# UspA domain binder: heavy-chain and light-chain substitutions at the interface

## The starting design and how it sits

The target was a UspA domain-containing protein from Bacillota, a member of the universal stress protein family. The binder was an antibody Fv, a heavy-chain and a light-chain variable domain. No binding experiment stands behind this page: the structures and the effects on affinity were all computed by a model. Residues are numbered sequentially along each chain as shown.

Target sequence: MKKKKAAVLVCVTGQRDCDRLIRVGKKLAEEQALPMQVLCVQPQSAGYGACSEELEYLYQTAREAGAEMTIIFQDDSALVAAGFIRQIGAVHVVTGMAGFASTGFIEVLHSIVPRIPISMVSKEEVVYNMYPVDYKSQNSQAISAVCT

Starting design: VH: EVQLQESGPSLVKPSQTLSLTCSVTGDSFEFDIWSWIRKFPGNKLEYMGYIFFDDDTYYHPSLKSRISITRDTSKNQHYLQLSSVTTEDTATYYCANYISRYWGEGTLVTVSA VL: DIVLTQSPATLSVTPGDSVSLSCRASQSVSSLLHWYQQKSHESPRLLIKYANKRLSGIPSRFSGSGSGTDFTLSINSVETEDFGMYFCQQFKGQTITFGGGTKLEIK

Predicted structure:
Amino acid sequence: MKKKKAAVLVCVTGQRDCDRLIRVGKKLAEEQALPMQVLCVQPQSAGYGACSEELEYLYQTAREAGAEMTIIFQDDSALVAAGFIRQIGAVHVVTGMAGFASTGFIEVLHSIVPRIPISMVSKEEVVYNMYPVDYKSQNSQAISAVCT
Amino acid sequence: EVQLQESGPSLVKPSQTLSLTCSVTGDSFEFDIWSWIRKFPGNKLEYMGYIFFDDDTYYHPSLKSRISITRDTSKNQHYLQLSSVTTEDTATYYCANYISRYWGEGTLVTVSA
Amino acid sequence: DIVLTQSPATLSVTPGDSVSLSCRASQSVSSLLHWYQQKSHESPRLLIKYANKRLSGIPSRFSGSGSGTDFTLSINSVETEDFGMYFCQQFKGQTITFGGGTKLEIK
Repeated sequence: MKKKKAAVLVCVTGQRDCDRLIRVGKKLAEEQALPMQVLCVQPQSAGYGACSEELEYLYQTAREAGAEMTIIFQDDSALVAAGFIRQIGAVHVVTGMAGFASTGFIEVLHSIVPRIPISMVSKEEVVYNMYPVDYKSQNSQAISAVCT
Repeated sequence: EVQLQESGPSLVKPSQTLSLTCSVTGDSFEFDIWSWIRKFPGNKLEYMGYIFFDDDTYYHPSLKSRISITRDTSKNQHYLQLSSVTTEDTATYYCANYISRYWGEGTLVTVSA
Repeated sequence: DIVLTQSPATLSVTPGDSVSLSCRASQSVSSLLHWYQQKSHESPRLLIKYANKRLSGIPSRFSGSGSGTDFTLSINSVETEDFGMYFCQQFKGQTITFGGGTKLEIK
């Protein structure tokens, strides 16, 4: 039996300043009374030793925020993220505007899972939101105020 | 790596349903998205549709009334059914993953009376 | 549907020549464009993903460039194994489409 729970997903890279993404995700998850999960997608050729200090820092940051962190080694990060979104029943994605290896991550992710809002967080911690084309008709939840 | 192989009949009569199987072997991962693509005479390629690991699907709008993509995880297979075929459906049919990095060998299907 | 127009339809070249293959989109696909090679009796092979990222194992003589609506696949010093069909593919929207192809043949 497939079991899905609504969640906020935070997508990070192996950079210490991705802790800002976890902070934004925690606030968003608390506002919606939802759990949060953290996903890091590393290139298939990378070993865990690559960025190990940064990954340990982010792992601890996620645990302190009450979130599980998953690391997956695959080259197409948007495909991995889309699959993970579907598996956990994510209803909102938080990601950085930079720091992913693949150009077009956000656009590819949106094309695969077009009904999932994506919050993009700048290095200055400004949040930009991308909503589905027909947000209201596909989700009966209250429309959240956009932080821009 | 991942290997894909199509199987099914090579000749189908007009108005019948075309049914193909794709068998997947090798190092697939949990979130793979599997697709069907066909190549017409004259080298035109058409991306027909795809299926997610949770059985949700997307179909090319021109095919949506006639196409069905399904899967059987226990057999590591996914399937194409195309109903009400005409001679215009004659093509080489490929299974592939979503980003089309891995392709099957292709199978020629001829629709003729 | 986003239409991809490839030109020229056929390129006749001598091994050692350098060539450029064009793919033009009817509307912006940003960088969401892939390039494929298909040789006779073979399945397509992905060469370049996301307009300019060469896959591991693809010779460095292949390169991709462009964004938005205009894309180019370049082959520096064509080798005999490079002859065949080349296709572009876009996946900006949910409806994925291919270009009509360019045939690269020996002069």

In the modelled complex, the heavy-chain did most of the work. From CDR-H1, Phe29 packed against target Gln74, Leu79 and Val80, Phe31 against Gly83, Phe84 and Gln87, and Ile33 against Leu79, while Glu30 hydrogen-bonded to Gln87. From CDR-H2, Phe52 lay against target Arg86 and Ile112, and Phe53 against Gly83, Arg86 and Gln87. Two acids in the same loop formed salt bridges, Asp54 with target Lys4 and Arg86, and Asp56 with Arg86. Tyr98 of CDR-H3 packed on Ile112.

The light-chain covered a neighbouring helix. Its Ser30 hydrogen-bonded to target Glu107, Leu32 packed on Glu107 and Val108, and Tyr50 and Phe91 both packed on Val108.

Each mutant below was compared with the reference, meaning the best design at that point. The starting design was the first reference.

## CDR-H1 against the Leu79–Gln87 helix

Compared with the reference, the mutant joining heavy-chain phenylalanine 31 to leucine with heavy-chain isoleucine 33 to glutamine was predicted to have greatly reduced affinity for the target. In the reference, Phe31 packed on target Gly83, Phe84 and Gln87, and Ile33 on Leu79. The model gave no reliable placement for the mutant, so its new contacts cannot be read. A likely reason is lost hydrophobic packing, since leucine has no aromatic ring and glutamine is polar, but the two substitutions were not separated. The reference stayed as it was.

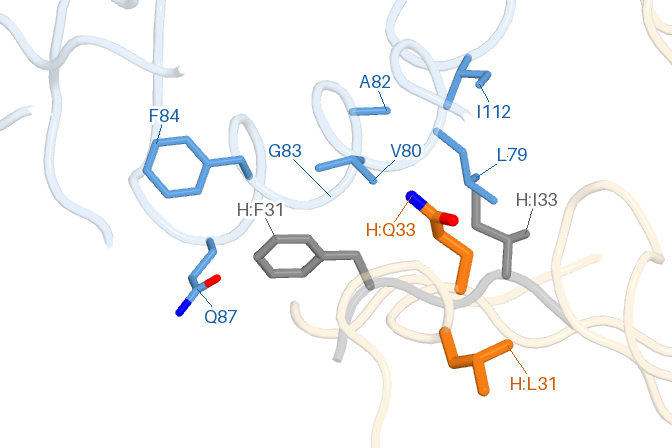
Heavy-chain phenylalanine 31 to leucine and isoleucine 33 to glutamine, with the old side chains in gray, the new ones in orange and target residues, including Leu79, Gly83, Phe84 and Gln87, in blue. Here and below, any dashes link polar atoms that lie close in one sampled model; the text follows the consensus of the predictions, so the two can differ.

Introducing heavy-chain phenylalanine 29 to tyrosine into the reference greatly decreased its predicted affinity. Phe29 had packed against target Gln74, Leu79 and Val80. Tyrosine keeps the ring and adds a hydroxyl, and that extra polar group may have suited this largely greasy contact poorly. No dependable pose came back to test the idea, and Phe29 was kept.

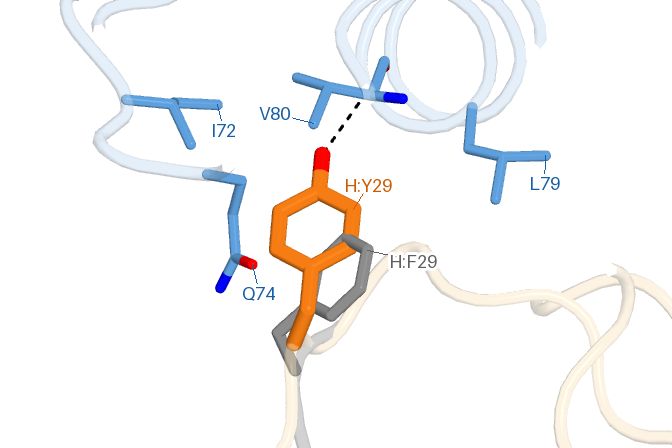
Heavy-chain phenylalanine 29 to tyrosine, shown with target Ile72, Gln74, Leu79 and Val80.

## CDR-H2 around target Arg86

Binding-wise, the heavy-chain aspartate 54 to asparagine mutant was predicted to be strongly impaired. Asp54 had formed salt bridges with target Lys4 and Arg86. Asparagine is nearly the same size but carries no charge, so the loss of those ionic contacts is the probable cause. The mutant's own interface could not be modelled with confidence. Asp54 remained in the reference.

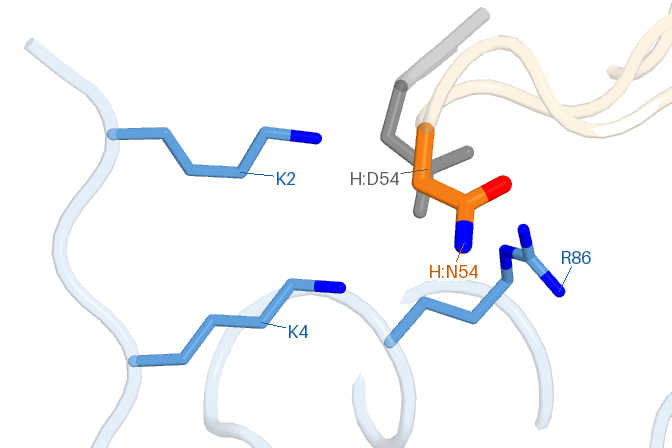
Heavy-chain aspartate 54 to asparagine, laid onto the earlier design's pose, with target Lys2, Lys4 and Arg86.

A note on heavy-chain aspartate 56 to leucine: this substitution was predicted to weaken affinity for the target by a large margin. Asp56 had both packed on target Arg86 and formed a salt bridge with it. Leucine can offer bulk but no negative charge, which probably cost the arginine one of its acidic partners. Here too the modelled pose was too uncertain to show what leucine touched. The reference did not change.

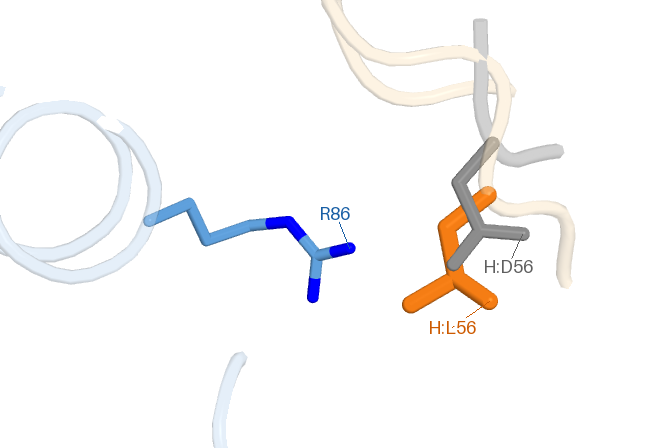
Heavy-chain aspartate 56 to leucine, shown with target Arg86.

Compared with the reference, the mutant combining heavy-chain aspartate 56 to glutamate with light-chain lysine 49 to histidine was predicted to have greatly reduced affinity. Glutamate keeps the negative charge that Asp56 offered to target Arg86, but on a longer side chain, and that added length may not have fitted. Light-chain Lys49, a framework residue, had made no steady contact with the target. With two substitutions and no trustworthy pose, the loss cannot be assigned to either one. Both original residues stayed.

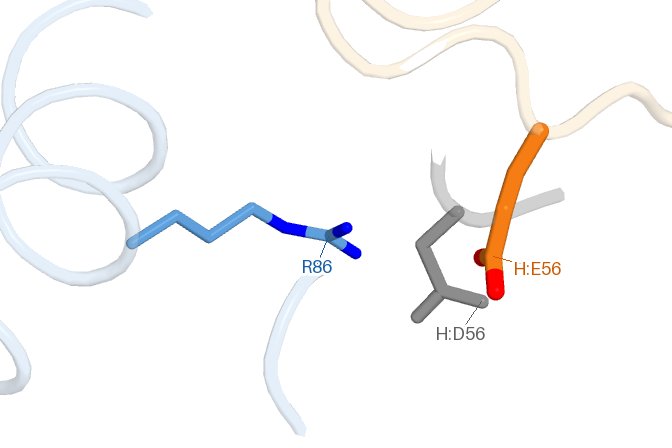
Heavy-chain aspartate 56 to glutamate, shown with target Arg86.

Introducing heavy-chain phenylalanine 52 to alanine into the reference greatly decreased its predicted affinity. Phe52 had packed against target Arg86 and Ile112. Alanine is far smaller and has no ring, so it probably left that space unfilled, although the model settled on no clear arrangement for the mutant. Phe52 was retained.

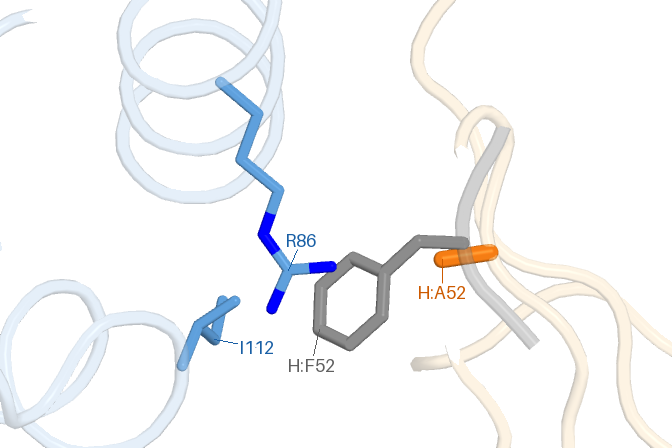
Heavy-chain phenylalanine 52 to alanine, shown with target Arg86 and Ile112.

## CDR-L3 near target Ser111

Binding-wise, the light-chain glycine 93 to asparagine mutant was predicted to be greatly improved. Gly93 had made no steady contact with the target, and Asn93 itself only grazed Ser111. The clearer change was next door, where light-chain Gln94 now packed on target Pro114. These contacts look modest beside the size of the predicted gain and do not fully explain it. Asn93 was carried forward in the new reference.

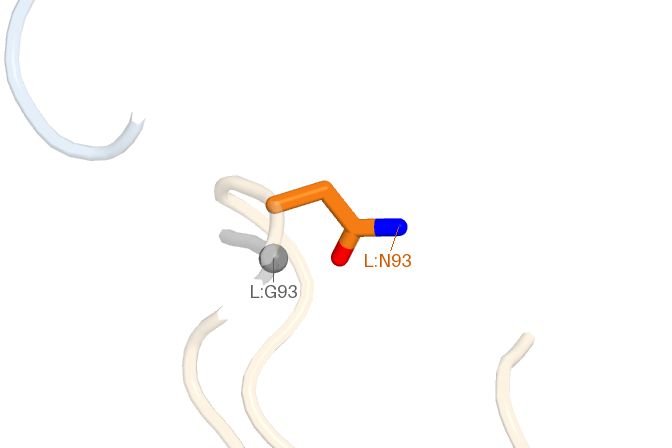
Light-chain glycine 93 to asparagine, with no target residue close enough to be drawn.

## CDR-H2 from Phe53 to Asp55

A note on heavy-chain phenylalanine 53 to tyrosine: this substitution was predicted to weaken affinity for the target. Phe53 had packed on target Gly83, Arg86 and Gln87. Tyr53 kept all of that packing, and its side chain also hydrogen-bonded to the backbone of Gly83 and Gln87. On contacts alone it should have done at least as well, so the modelled interface does not account for the result. Phe53 stayed in the reference.

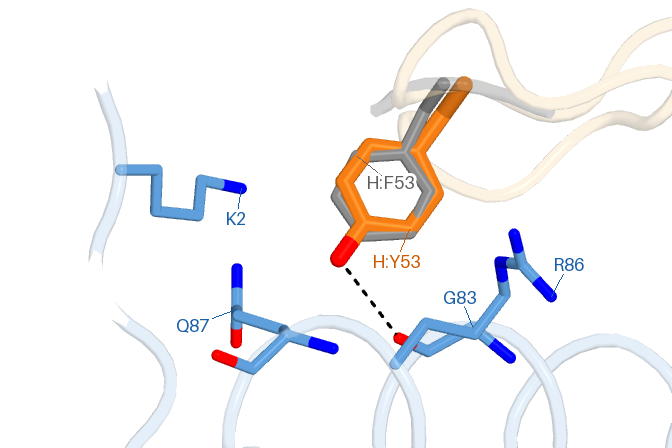
Heavy-chain phenylalanine 53 to tyrosine, shown with target Lys2, Gly83, Arg86 and Gln87.

Compared with the reference, which now carried light-chain Asn93, heavy-chain aspartate 54 to asparagine was again predicted to reduce affinity greatly. In this background Asp54 had a salt bridge with target Arg86 only, not with Lys4. The repeat outcome fits the earlier inference that the negative charge matters at this position. The mutant again lacked a pose firm enough to interpret, and Asp54 was kept.

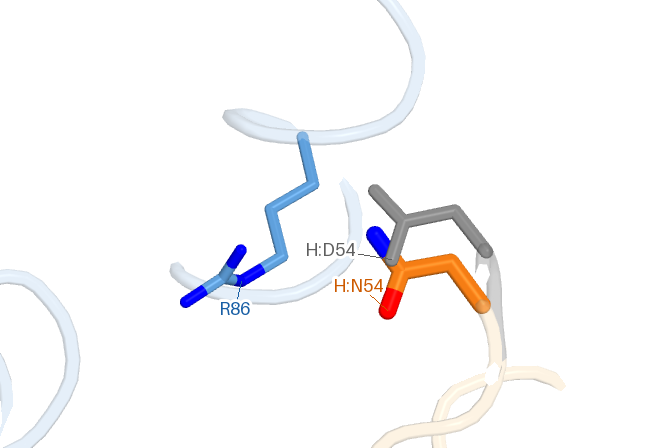
Heavy-chain aspartate 54 to asparagine in the reference with light-chain Asn93, shown with target Arg86.

Introducing heavy-chain aspartate 55 to glycine into the reference left its predicted affinity about the same. Asp55 had no steady contact with the target, and neither did Gly55. Although it sits between two acids that do bind Arg86, this aspartate appears to contribute little directly. The substitution was not carried forward, so Asp55 remained.

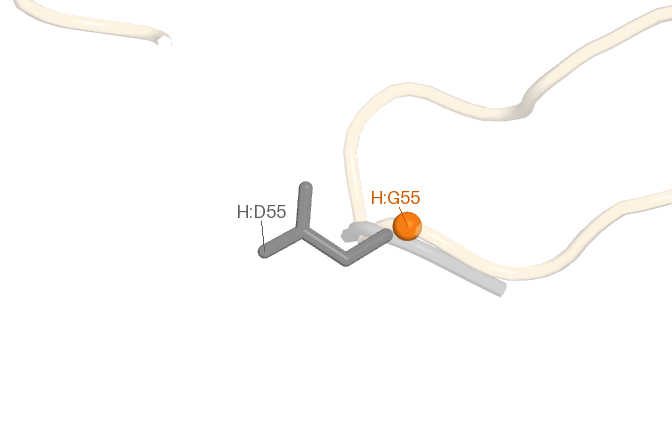
Heavy-chain aspartate 55 to glycine, with no target residue close enough to be drawn.

## CDR-H3 beside target Asp76

Binding-wise, the heavy-chain isoleucine 99 to arginine mutant was predicted to be improved. Ile99 had only brushed target Asp76, an acid to which a greasy side chain has little to offer. Arg99 formed a salt bridge with it, and this pairing of opposite charges is the likeliest source of the gain. In the same model, heavy-chain Asp54 also regained a salt bridge with target Lys4. Arg99 joined Asn93 in the new reference.

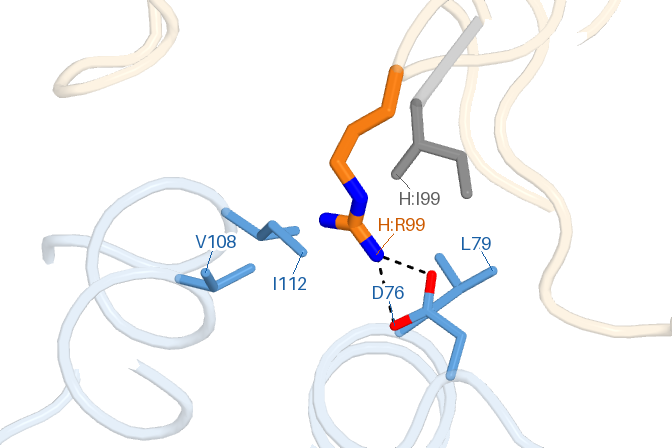
Heavy-chain isoleucine 99 to arginine, shown with target Asp76, Leu79, Val108 and Ile112.

## CDR-H2 with the arginine in CDR-H3

A note on the pairing of heavy-chain phenylalanine 52 to aspartate with heavy-chain aspartate 56 to tyrosine: it was predicted to weaken affinity for the target greatly. The mutant kept one acid and one aromatic residue in this stretch but exchanged their places. Phe52 had packed on target Arg86 and Ile112, while Asp56 had packed on Arg86 and formed a salt bridge with it. The exchange probably cost both the ring beside Ile112 and the charge at position 56. The predicted complex was too uncertain to say which mattered more, and the reference was left alone.

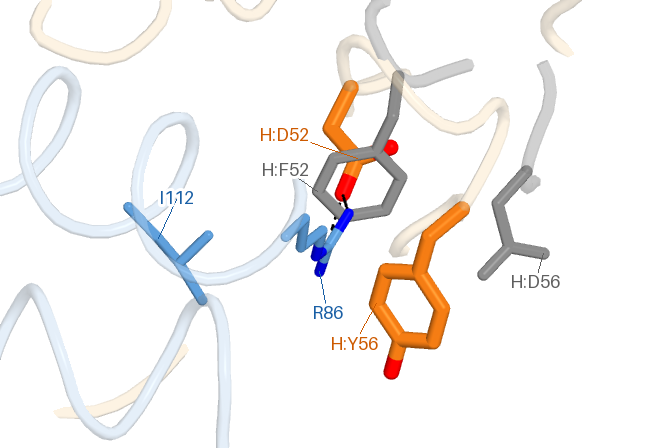
Heavy-chain phenylalanine 52 to aspartate and aspartate 56 to tyrosine, shown with target Arg86 and Ile112.

Compared with the reference, the mutant joining heavy-chain phenylalanine 53 to histidine with heavy-chain tyrosine 58 to valine was predicted to have enhanced affinity. His53 kept the packing on target Gly83 but gave up that on Arg86 and Gln87. Position 58 had no steady target contact before or after. Elsewhere, the side chain of light-chain Gln94 gained a hydrogen bond to the backbone of target Ile112, which may have helped. Since the two substitutions came together, neither can be credited alone. Both His53 and Val58 were carried forward.

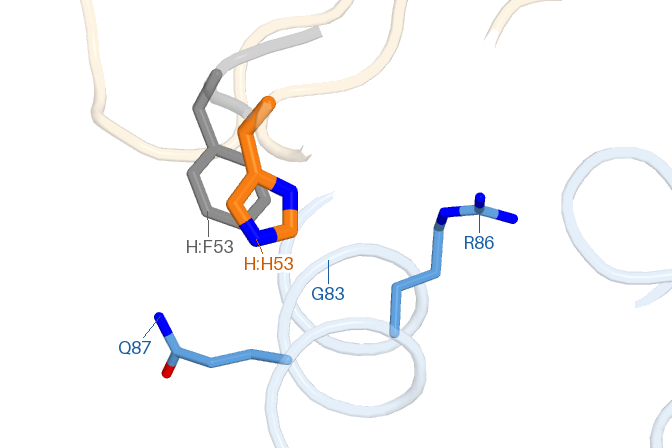
Heavy-chain phenylalanine 53 to histidine, shown with target Gly83, Arg86 and Gln87.

Introducing heavy-chain aspartate 54 to alanine into the reference greatly decreased its predicted affinity. Asp54 had packed on target Arg86 and formed a salt bridge with it, whereas Ala54 made only slight contact there. Heavy-chain Tyr98 gained packing on target Leu79, and the backbone of light-chain Phe91 gained a hydrogen bond to Ser111, but His53 lost its packing on Gly83. The new contacts evidently did not offset the missing charge in the prediction. Asp54 stayed.

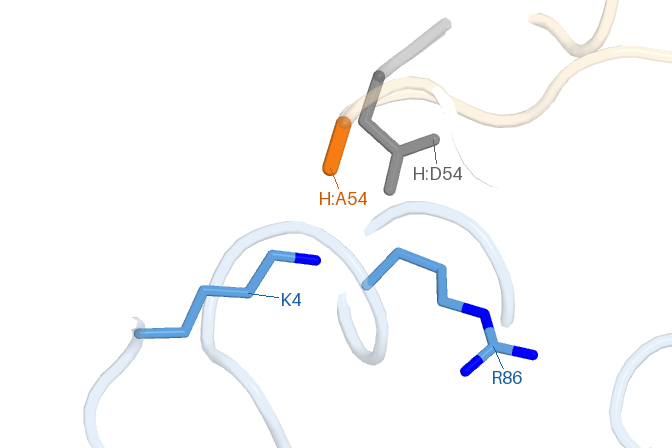
Heavy-chain aspartate 54 to alanine, shown with target Lys4 and Arg86.

## CDR-H2 and CDR-L3 at the Ile112 end

Binding-wise, the mutant with heavy-chain phenylalanine 52 to glycine and light-chain asparagine 93 to glutamine was predicted to be strongly impaired. Phe52 had packed on target Arg86 and Ile112, and Asn93 now packed on Tyr135. Glycine removes the aromatic side chain entirely, a probable cause given the earlier alanine result. The effect of the longer glutamine at position 93 cannot be separated from it, and the model offered no convincing pose. Neither substitution was kept.

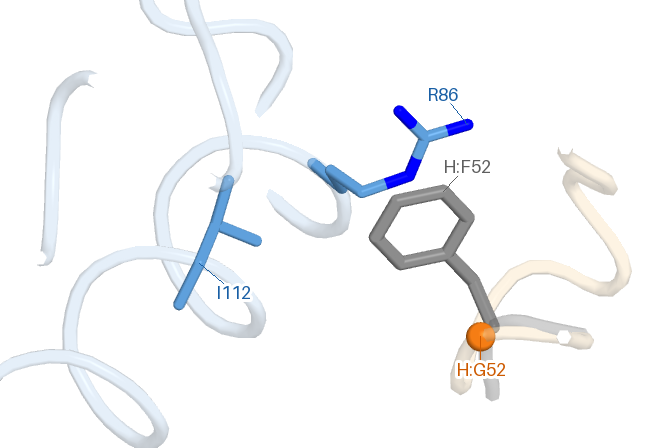
Heavy-chain phenylalanine 52 to glycine, laid onto the earlier design's pose, with target Arg86 and Ile112.

A note on light-chain glutamine 94 to asparagine: this substitution was predicted to weaken affinity for the target. The side chain of Gln94 had hydrogen-bonded to the backbone of target Ile112, and the residue had also packed on Pro114. Asn94 lost both contacts and only skimmed Ser111. Asparagine has the same amide group on a shorter side chain, so reduced reach is a reasonable explanation. Gln94 remained in the reference.

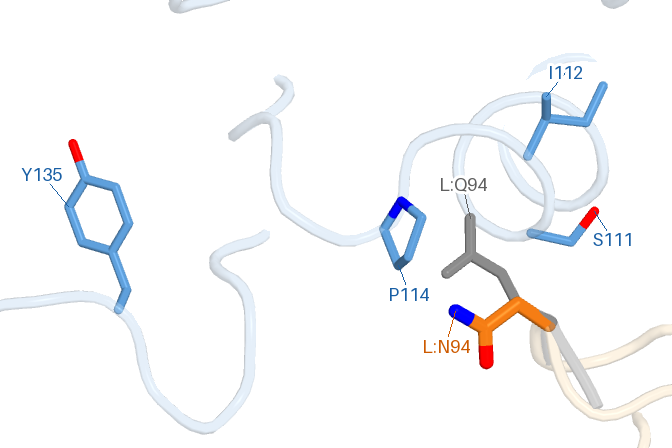
Light-chain glutamine 94 to asparagine, shown with target Ser111, Ile112, Pro114 and Tyr135.

## The best design and what this target wants

The best design overall was the reference carrying light-chain Asn93 and heavy-chain Arg99, His53 and Val58. It was predicted to bind far better than the starting design, and its interface was modelled with confidence.

Final design: VH: EVQLQESGPSLVKPSQTLSLTCSVTGDSFEFDIWSWIRKFPGNKLEYMGYIFHDDDTVYHPSLKSRISITRDTSKNQHYLQLSSVTTEDTATYYCANYRSRYWGEGTLVTVSA VL: DIVLTQSPATLSVTPGDSVSLSCRASQSVSSLLHWYQQKSHESPRLLIKYANKRLSGIPSRFSGSGSGTDFTLSINSVETEDFGMYFCQQFKNQTITFGGGTKLEIK

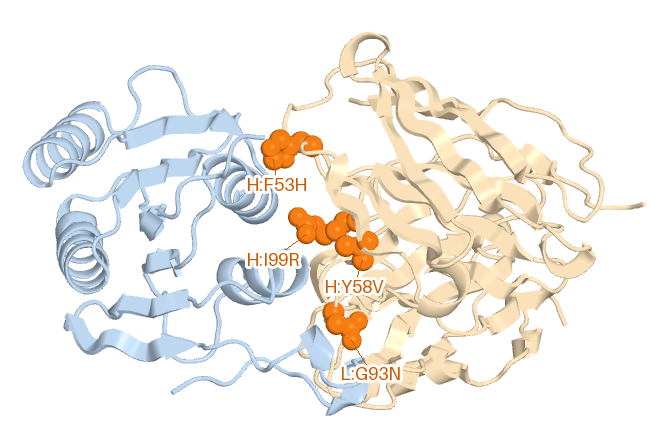
The whole final complex, with the target in pale blue, the binder in pale orange and the side chains that differ from the starting design as orange spheres.

The predictions favor a binder that meets target Arg86 with negative charge. Heavy-chain Asp54 was the clearest case, since both asparagine and alanine were predicted to be costly there. Aspartate was also favored at position 56. Leucine alone was predicted to do much worse, and glutamate and tyrosine fared badly too, though each came with a second substitution. Position 55, between them, looked tolerant of glycine.

Beside that charge, the predictions favor a large aromatic residue at heavy-chain position 52, packed on Arg86 and Ile112. Alanine alone was predicted to lose much affinity, and glycine and aspartate did no better in paired mutants. In CDR-H1, they favor phenylalanine over tyrosine at position 29, and keeping Phe31 and Ile33 as a pair, since those two were only changed together.

At heavy-chain position 53, histidine appeared in a better mutant and tyrosine in a worse one. The histidine came with valine 58, so its own value remains open. At position 99, a positive side chain that can reach target Asp76 was favored over isoleucine.

On the light-chain, the predictions favor asparagine over glycine at position 93, for reasons the contacts only partly show, and glutamine over the shorter asparagine at position 94, where it reaches Ile112 and Pro114. The changes to avoid, on this evidence, are those that remove the acids facing Arg86, shrink the aromatic residue at position 52, or shorten Gln94.